# Fitting a minibinder to a polyketide cyclase

We begin with a 69-residue minibinder that lays two helices against a polyketide cyclase from Asticcacaulis. Every structure and binding effect here comes from computation, not measurement.

The target: MAGVETTKGSYGHSREASVDVAATPDLVFAHMDDQSKLGSHMEKPSMMMMGGRMTYEFDAAKGQAVGSVIKMGGGFLGVKLSVEEVITVHDPPRRKVWETCGQSQILIIGAYRMGFEITPAKGGSHLRVFIDYNHLTTFFGGILSLCFASIYARWCVSQMASDARRAFLPRLKPVAD

The starting design: LKKLIKKFFKRFQYNLEQFIEYQKYLYEKNGGGKGLEDLDEDDREDLINDFEMFLVMNVVAFVYTLKNQ

Folding the sequences together gives this model.
């Protein structure tokens, strides 16, 4: 019942980013859907969080089916980060959506729903990445949200979109070894 | 408070050095050996966005340090 109700959640804020990707929708979806690759790409934030580490715990579906749960956690200057996400839409090759569930400890934004949509386009695919989110409601969390939530949300969707575009760029100048 | 601010700037300087080295590594690996000064417009925009988030995360860390006092 709780998973069904998450699609009715109200979110006060939204950000999105779109890119054209030089790959078929099937390839783009597979890239975006591989949570082990996504975890590798998301290690940037831990480097930028002054050496904080993010951990991922997957269930049997590995985030690749509706109802699959992904648990993310980490330490950041003595503050515990924890987020649980559940996949609510998994419609290859077109669409995947997930949202926060359970008890979460987040630094800049509150509850969110995030996902991507892929449509065929000339030269490959058009990818749209979105996040719908709320501000934190605690005193310090609310202040951080007012100051930084939109910047963080924009960065999240832009990073996911840009990482997908880069993954399929033609290599016109080979790397010198 | 003054001591905490001094610690923040020391840590920020270290974090900035790490950020720069990490970005150099990324663009050398993915950009055919380019230095940061030779990035194209798309890569430069990505670097600027990453730097903005780097600044935000350092401020967030400082706020949590103050809260724990």

The binder's second helix makes most of the contacts. At its polar end, Asp43, Asp46, Asp50 and Glu52 face the target's Arg166, Lys44 and Arg154. Further along, the binder's Met53, Met57, Val60 and Tyr64 follow a hydrophobic surface running from the target's Trp155 toward Phe76 and Leu144. From the first helix, Tyr22 rests on the target's Lys44 and Met47.

## Around the basic patch

Our first trial is L26F, and the variant is predicted to perform better than the starting design. In the binder's first helix, leucine only grazes the target's Lys44, while phenylalanine lies against both Lys44 and Arg166. A broad ring probably suits their long side chains. Phe26 is carried forward.

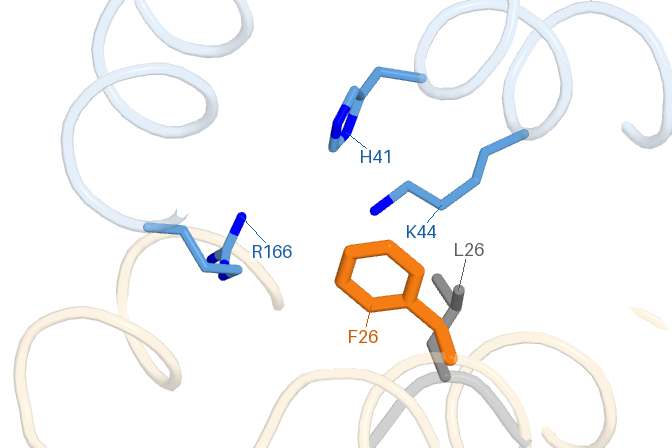
L26F beside target His41, Lys44 and Arg166, with the old side chain gray, the new one orange and target residues blue. Throughout, dashed lines are the polar contacts of just the one model drawn; the discussion ignores those that don't recur across predictions.

Let's talk about Y22L with D46L. The pair badly hurts predicted binding. Binder position 22 moves from the target's Lys44 to Met49. Position 46 still touches the target's Ser162, but loses its hydrogen bond there and its salt bridges to Arg165 and Arg166. Leaving those charges less well paired is a likely cost, though we cannot separate the swaps.

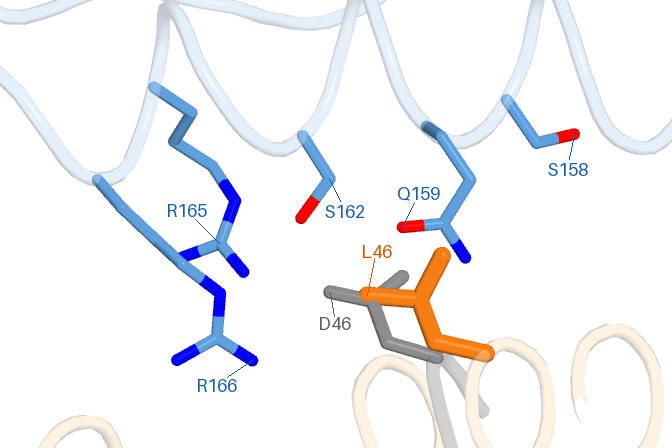
D46L with target Ser158, Gln159, Ser162, Arg165 and Arg166.

Next we examine Q23S with D43K, and the computed result is a loss relative to the running best. Binder position 23 makes only glancing contact either way. Asp43, however, pairs with the target's Arg165 and Arg166, and lysine finds no lasting partner. The binder shifts and other polar links break, plausibly because like charges now face each other.

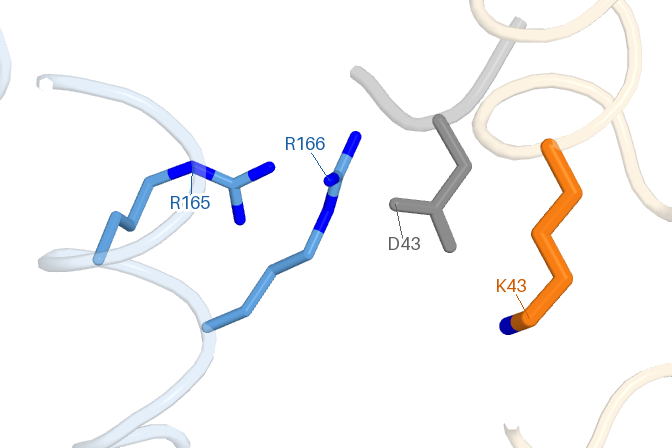
D43K with target Arg165 and Arg166.

For N49I with V63L, both in the second helix, the predicted consequence is a gain. Binder position 49 trades a hydrogen bond to the target's Arg154 for nonpolar contact with Trp155, and position 63 moves from the target's Leu144 to Phe140. Both put aliphatic carbon against an aromatic ring, so either could be responsible. Both swaps stay.

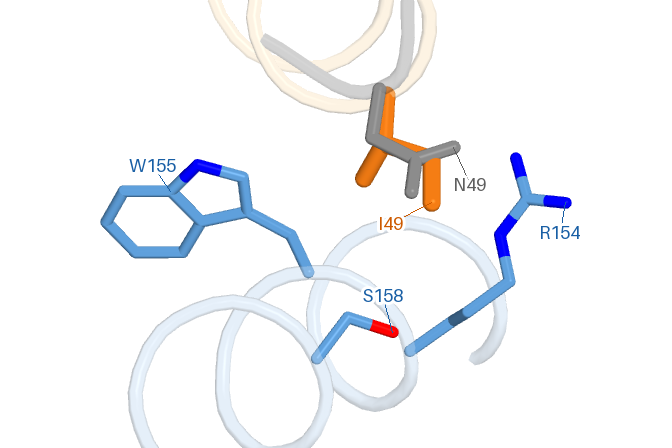
N49I with target Arg154, Trp155 and Ser158.

## The methionine-rich stretch and its surroundings

Here we examine Q18N with N30M. Modelled binding is essentially unaffected. Shortening the binder's Gln18 removes its contact with the target's Met50, and position 30 stays clear of the target either way. That contact seems dispensable, and the running best stands.

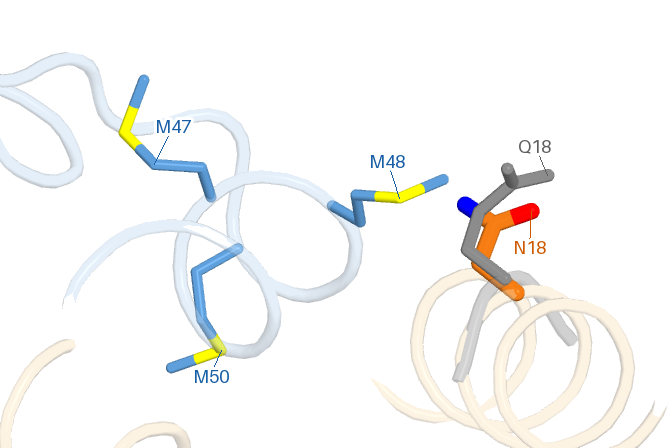
Q18N with target Met47, Met48 and Met50.

With D43N and F54R, predicted engagement is sharply reduced. Neutral asparagine at binder position 43 only brushes the target's Arg165 and Arg166, where aspartate forms salt bridges. At position 54, a ring against the target's Met48 gives way to an arginine hydrogen-bonded to the backbone of Pro45. The binder's Asp46 and Asp50 also lose polar links, suggesting a disturbance that spreads.

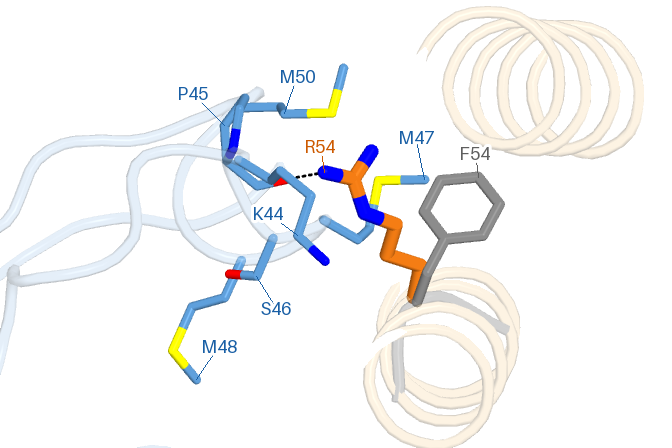
F54R with target Lys44, Pro45, Ser46, Met47, Met48 and Met50.

The variant carrying Q23F and A61P is predicted to perform worse than the running best. Neither residue at binder position 23 holds on to the target, and proline at 61 touches the target's Phe76 and Leu77 just as alanine does. But proline lacks the backbone NH a helix needs, and some distortion could explain why the binder's nearby Leu63 leaves the target's Phe140.

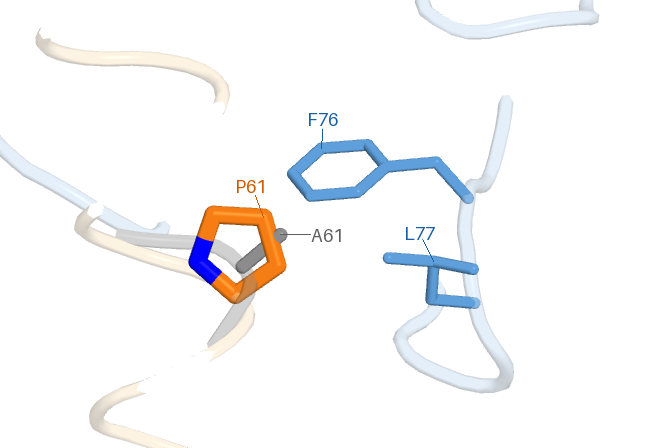
A61P with target Phe76 and Leu77.

Let's turn to Y14H. It makes no real difference to predicted binding. The binder's tyrosine has no persistent partner, and histidine merely skims the target's Met49, so this position appears peripheral. We keep tyrosine.

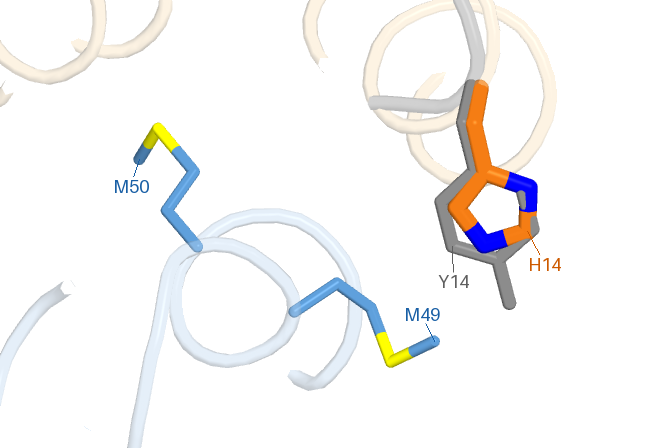
Y14H with target Met49 and Met50.

## The middle of the interface and its flanks

For E52F with M53L, the computed result is a large loss. Beforehand, the binder's Glu52 forms a salt bridge with the target's Arg154, and Met53 nestles against Tyr152 and Trp155. Afterward, the binder cannot be placed reliably, so we have no new contacts to read. Branched leucine may fit less well than flexible methionine, or the added ring may interfere.

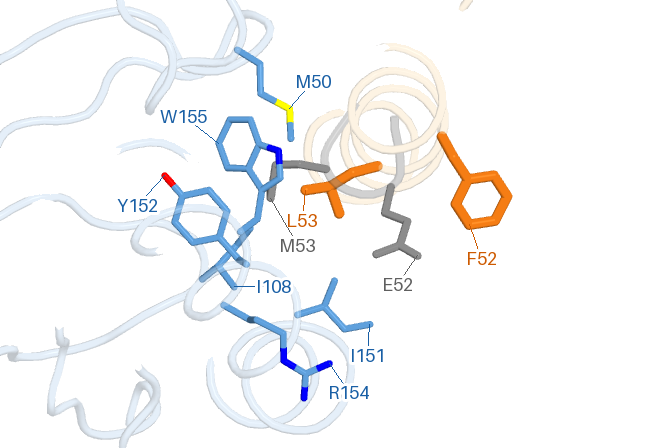
M53L and E52F with target Met50, Ile108, Ile151, Tyr152, Arg154 and Trp155.

K29H with E52D brings no appreciable change in the predicted complex's strength, and neither is kept. Binder position 29 goes from no contact to a faint one with the target's Arg171. The shorter acid at 52 gives up the salt bridge to the target's Arg154 and just brushes Ile151. That bridge looks optional, so its loss alone probably does not explain the previous trial.

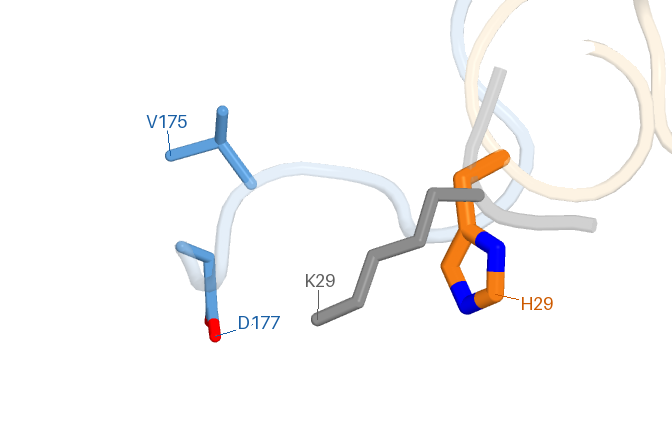
K29H with target Val175 and Asp177.

Now consider Y27N. Predicted binding is diminished by it. In this running best, the binder's Tyr27 hydrogen-bonds to the target's Arg166, while the smaller asparagine stays out of contact. The binder's Asp46 also loses its salt bridge to the target's Arg165, and new contacts elsewhere apparently fail to compensate.

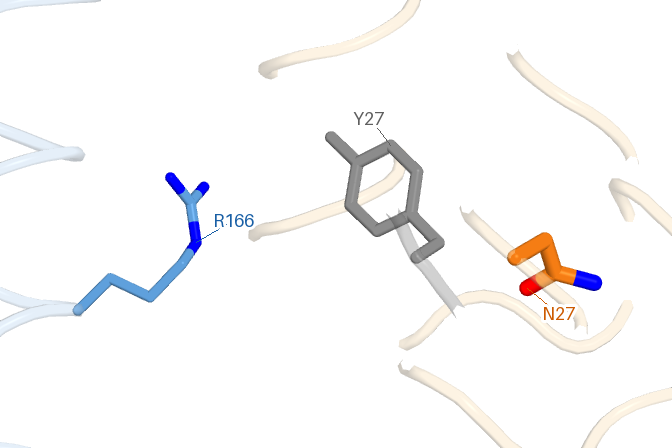
Y27N with target Arg166.

With Y27W, modelled engagement is comparable to the running best. The binder's tryptophan makes no hydrogen bond to the target's Arg166, but rests against it. Taking both trials together, I infer that a large ring reaching the arginine matters more than that particular bond. Tyr27 stays.

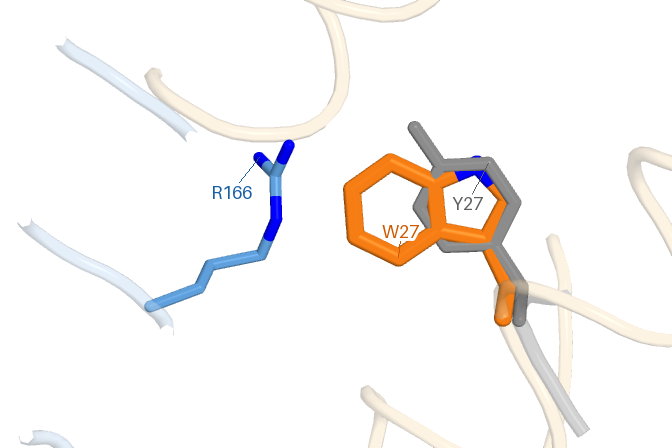
Y27W with target Arg166.

The F54M variant is predicted to perform on par with the running best, and we keep phenylalanine. The binder's Phe54 touches the target's Met48, whereas methionine forms no lasting contact. So the earlier loss with D43N and F54R probably reflects the missing acid, the added arginine or both, more than the missing ring.

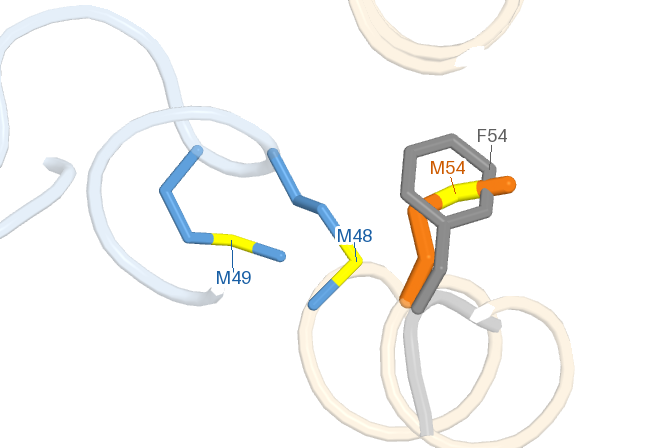
F54M with target Met48 and Met49.

## Along the hydrophobic surface

Let's talk about K29E with Y64I. The pair helps predicted binding, and both are carried forward. The binder's Tyr64 touches the target's Val79, Leu107, Phe140 and Leu144, and hydrogen-bonds to the Leu107 backbone. Isoleucine instead sits against Phe76 and Phe140, while the binder's Val60 moves from the target's Ile108 to Leu107. A compact side chain may let the helix settle better. Binder position 29 makes no contact either way, although its reversed charge could suit the basic patch from a distance, so the credit remains unassigned.

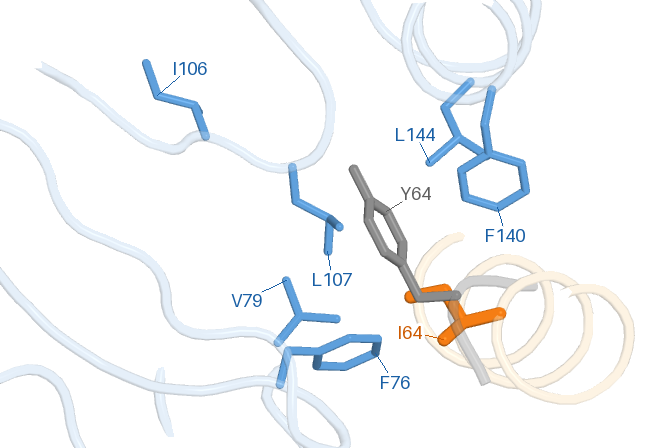
Y64I with target Phe76, Val79, Ile106, Leu107, Phe140 and Leu144.

When we examine Q23E with M53H, the prediction is a loss relative to the running best. Binder position 23 drops its faint contact with the target's Lys44. Histidine at 53 keeps the target's Tyr152 and Trp155, but leaves Ile151 for Met47 and a hydrogen bond to Ser46. A polar ring may be a poor match for this greasy site, despite the new bond.

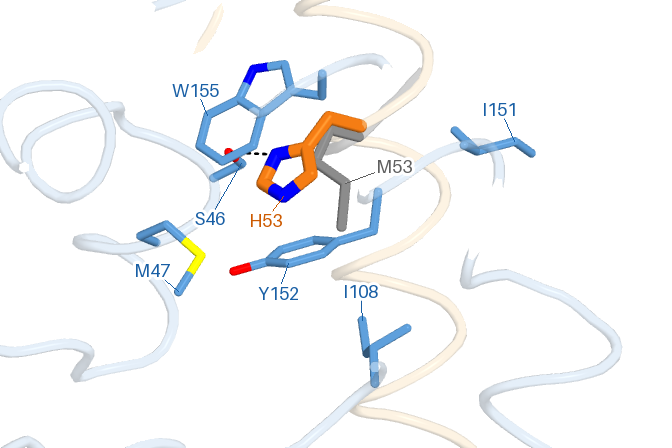
M53H with target Ser46, Met47, Ile108, Ile151, Tyr152 and Trp155.

For Q23Y with L63K, the predicted consequence is a large loss. At binder position 23, tyrosine leans on the target's Pro45 where glutamine grazed Lys44, and first-helix contacts rearrange. At 63, leucine's contact with the target's Phe140 gives way to a lysine that hardly reaches Phe140 or Leu144. A charge on this oily surface is a plausible penalty, though the first helix may contribute.

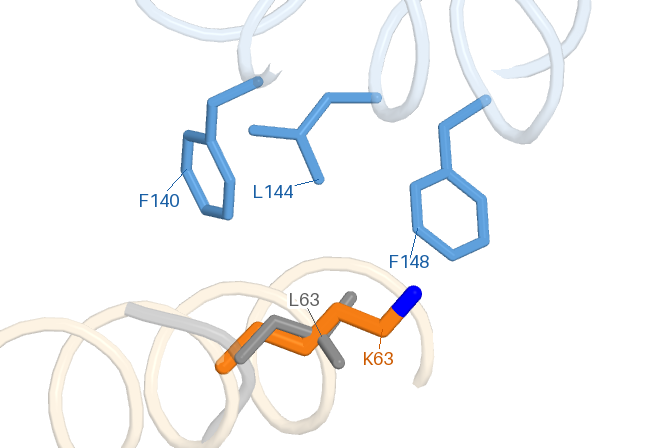
L63K with target Phe140, Leu144 and Phe148.

## What this target wants

The best design overall carries L26F, K29E, N49I, V63L and Y64I. It is predicted to bind far better than the start, with a confidently modelled interface.

Its sequence: LKKLIKKFFKRFQYNLEQFIEYQKYFYEENGGGKGLEDLDEDDREDLIIDFEMFLVMNVVAFLITLKNQ

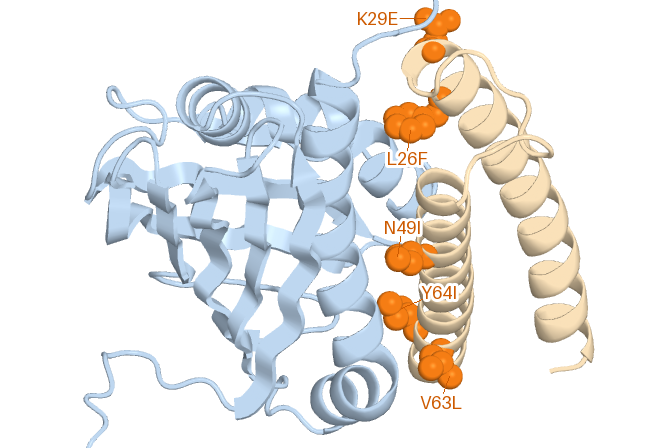
The final complex, with the target pale blue, the binder pale orange and side chains that differ from the start as orange spheres.

At the polar end, the predictions favor acids at binder positions 43 and 46, facing the target's Arg165 and Arg166, with the binder's Asp50 meeting the target's Lys44 and Trp155. They also favor aromatic rings at binder positions 26 and 27, beside the same basic patch.

Along the second helix, they favor nonpolar side chains: the binder's Ile49 and Met53 against the target's Trp155, then the binder's Leu63 and Ile64 against the target's Phe140. The binder's Val56, Met57 and Val60 cover the surface between, though no trial varies them. Binder positions 14, 18 and 30 tolerate the swaps tried, as do 52 and 54 for conservative ones.

The predictions argue against shrinking binder position 27 to asparagine. With less certainty, because these swaps come in pairs, they also argue against removing the acids at 43 or 46, replacing Met53, putting proline into the second helix, or placing a charge at 63.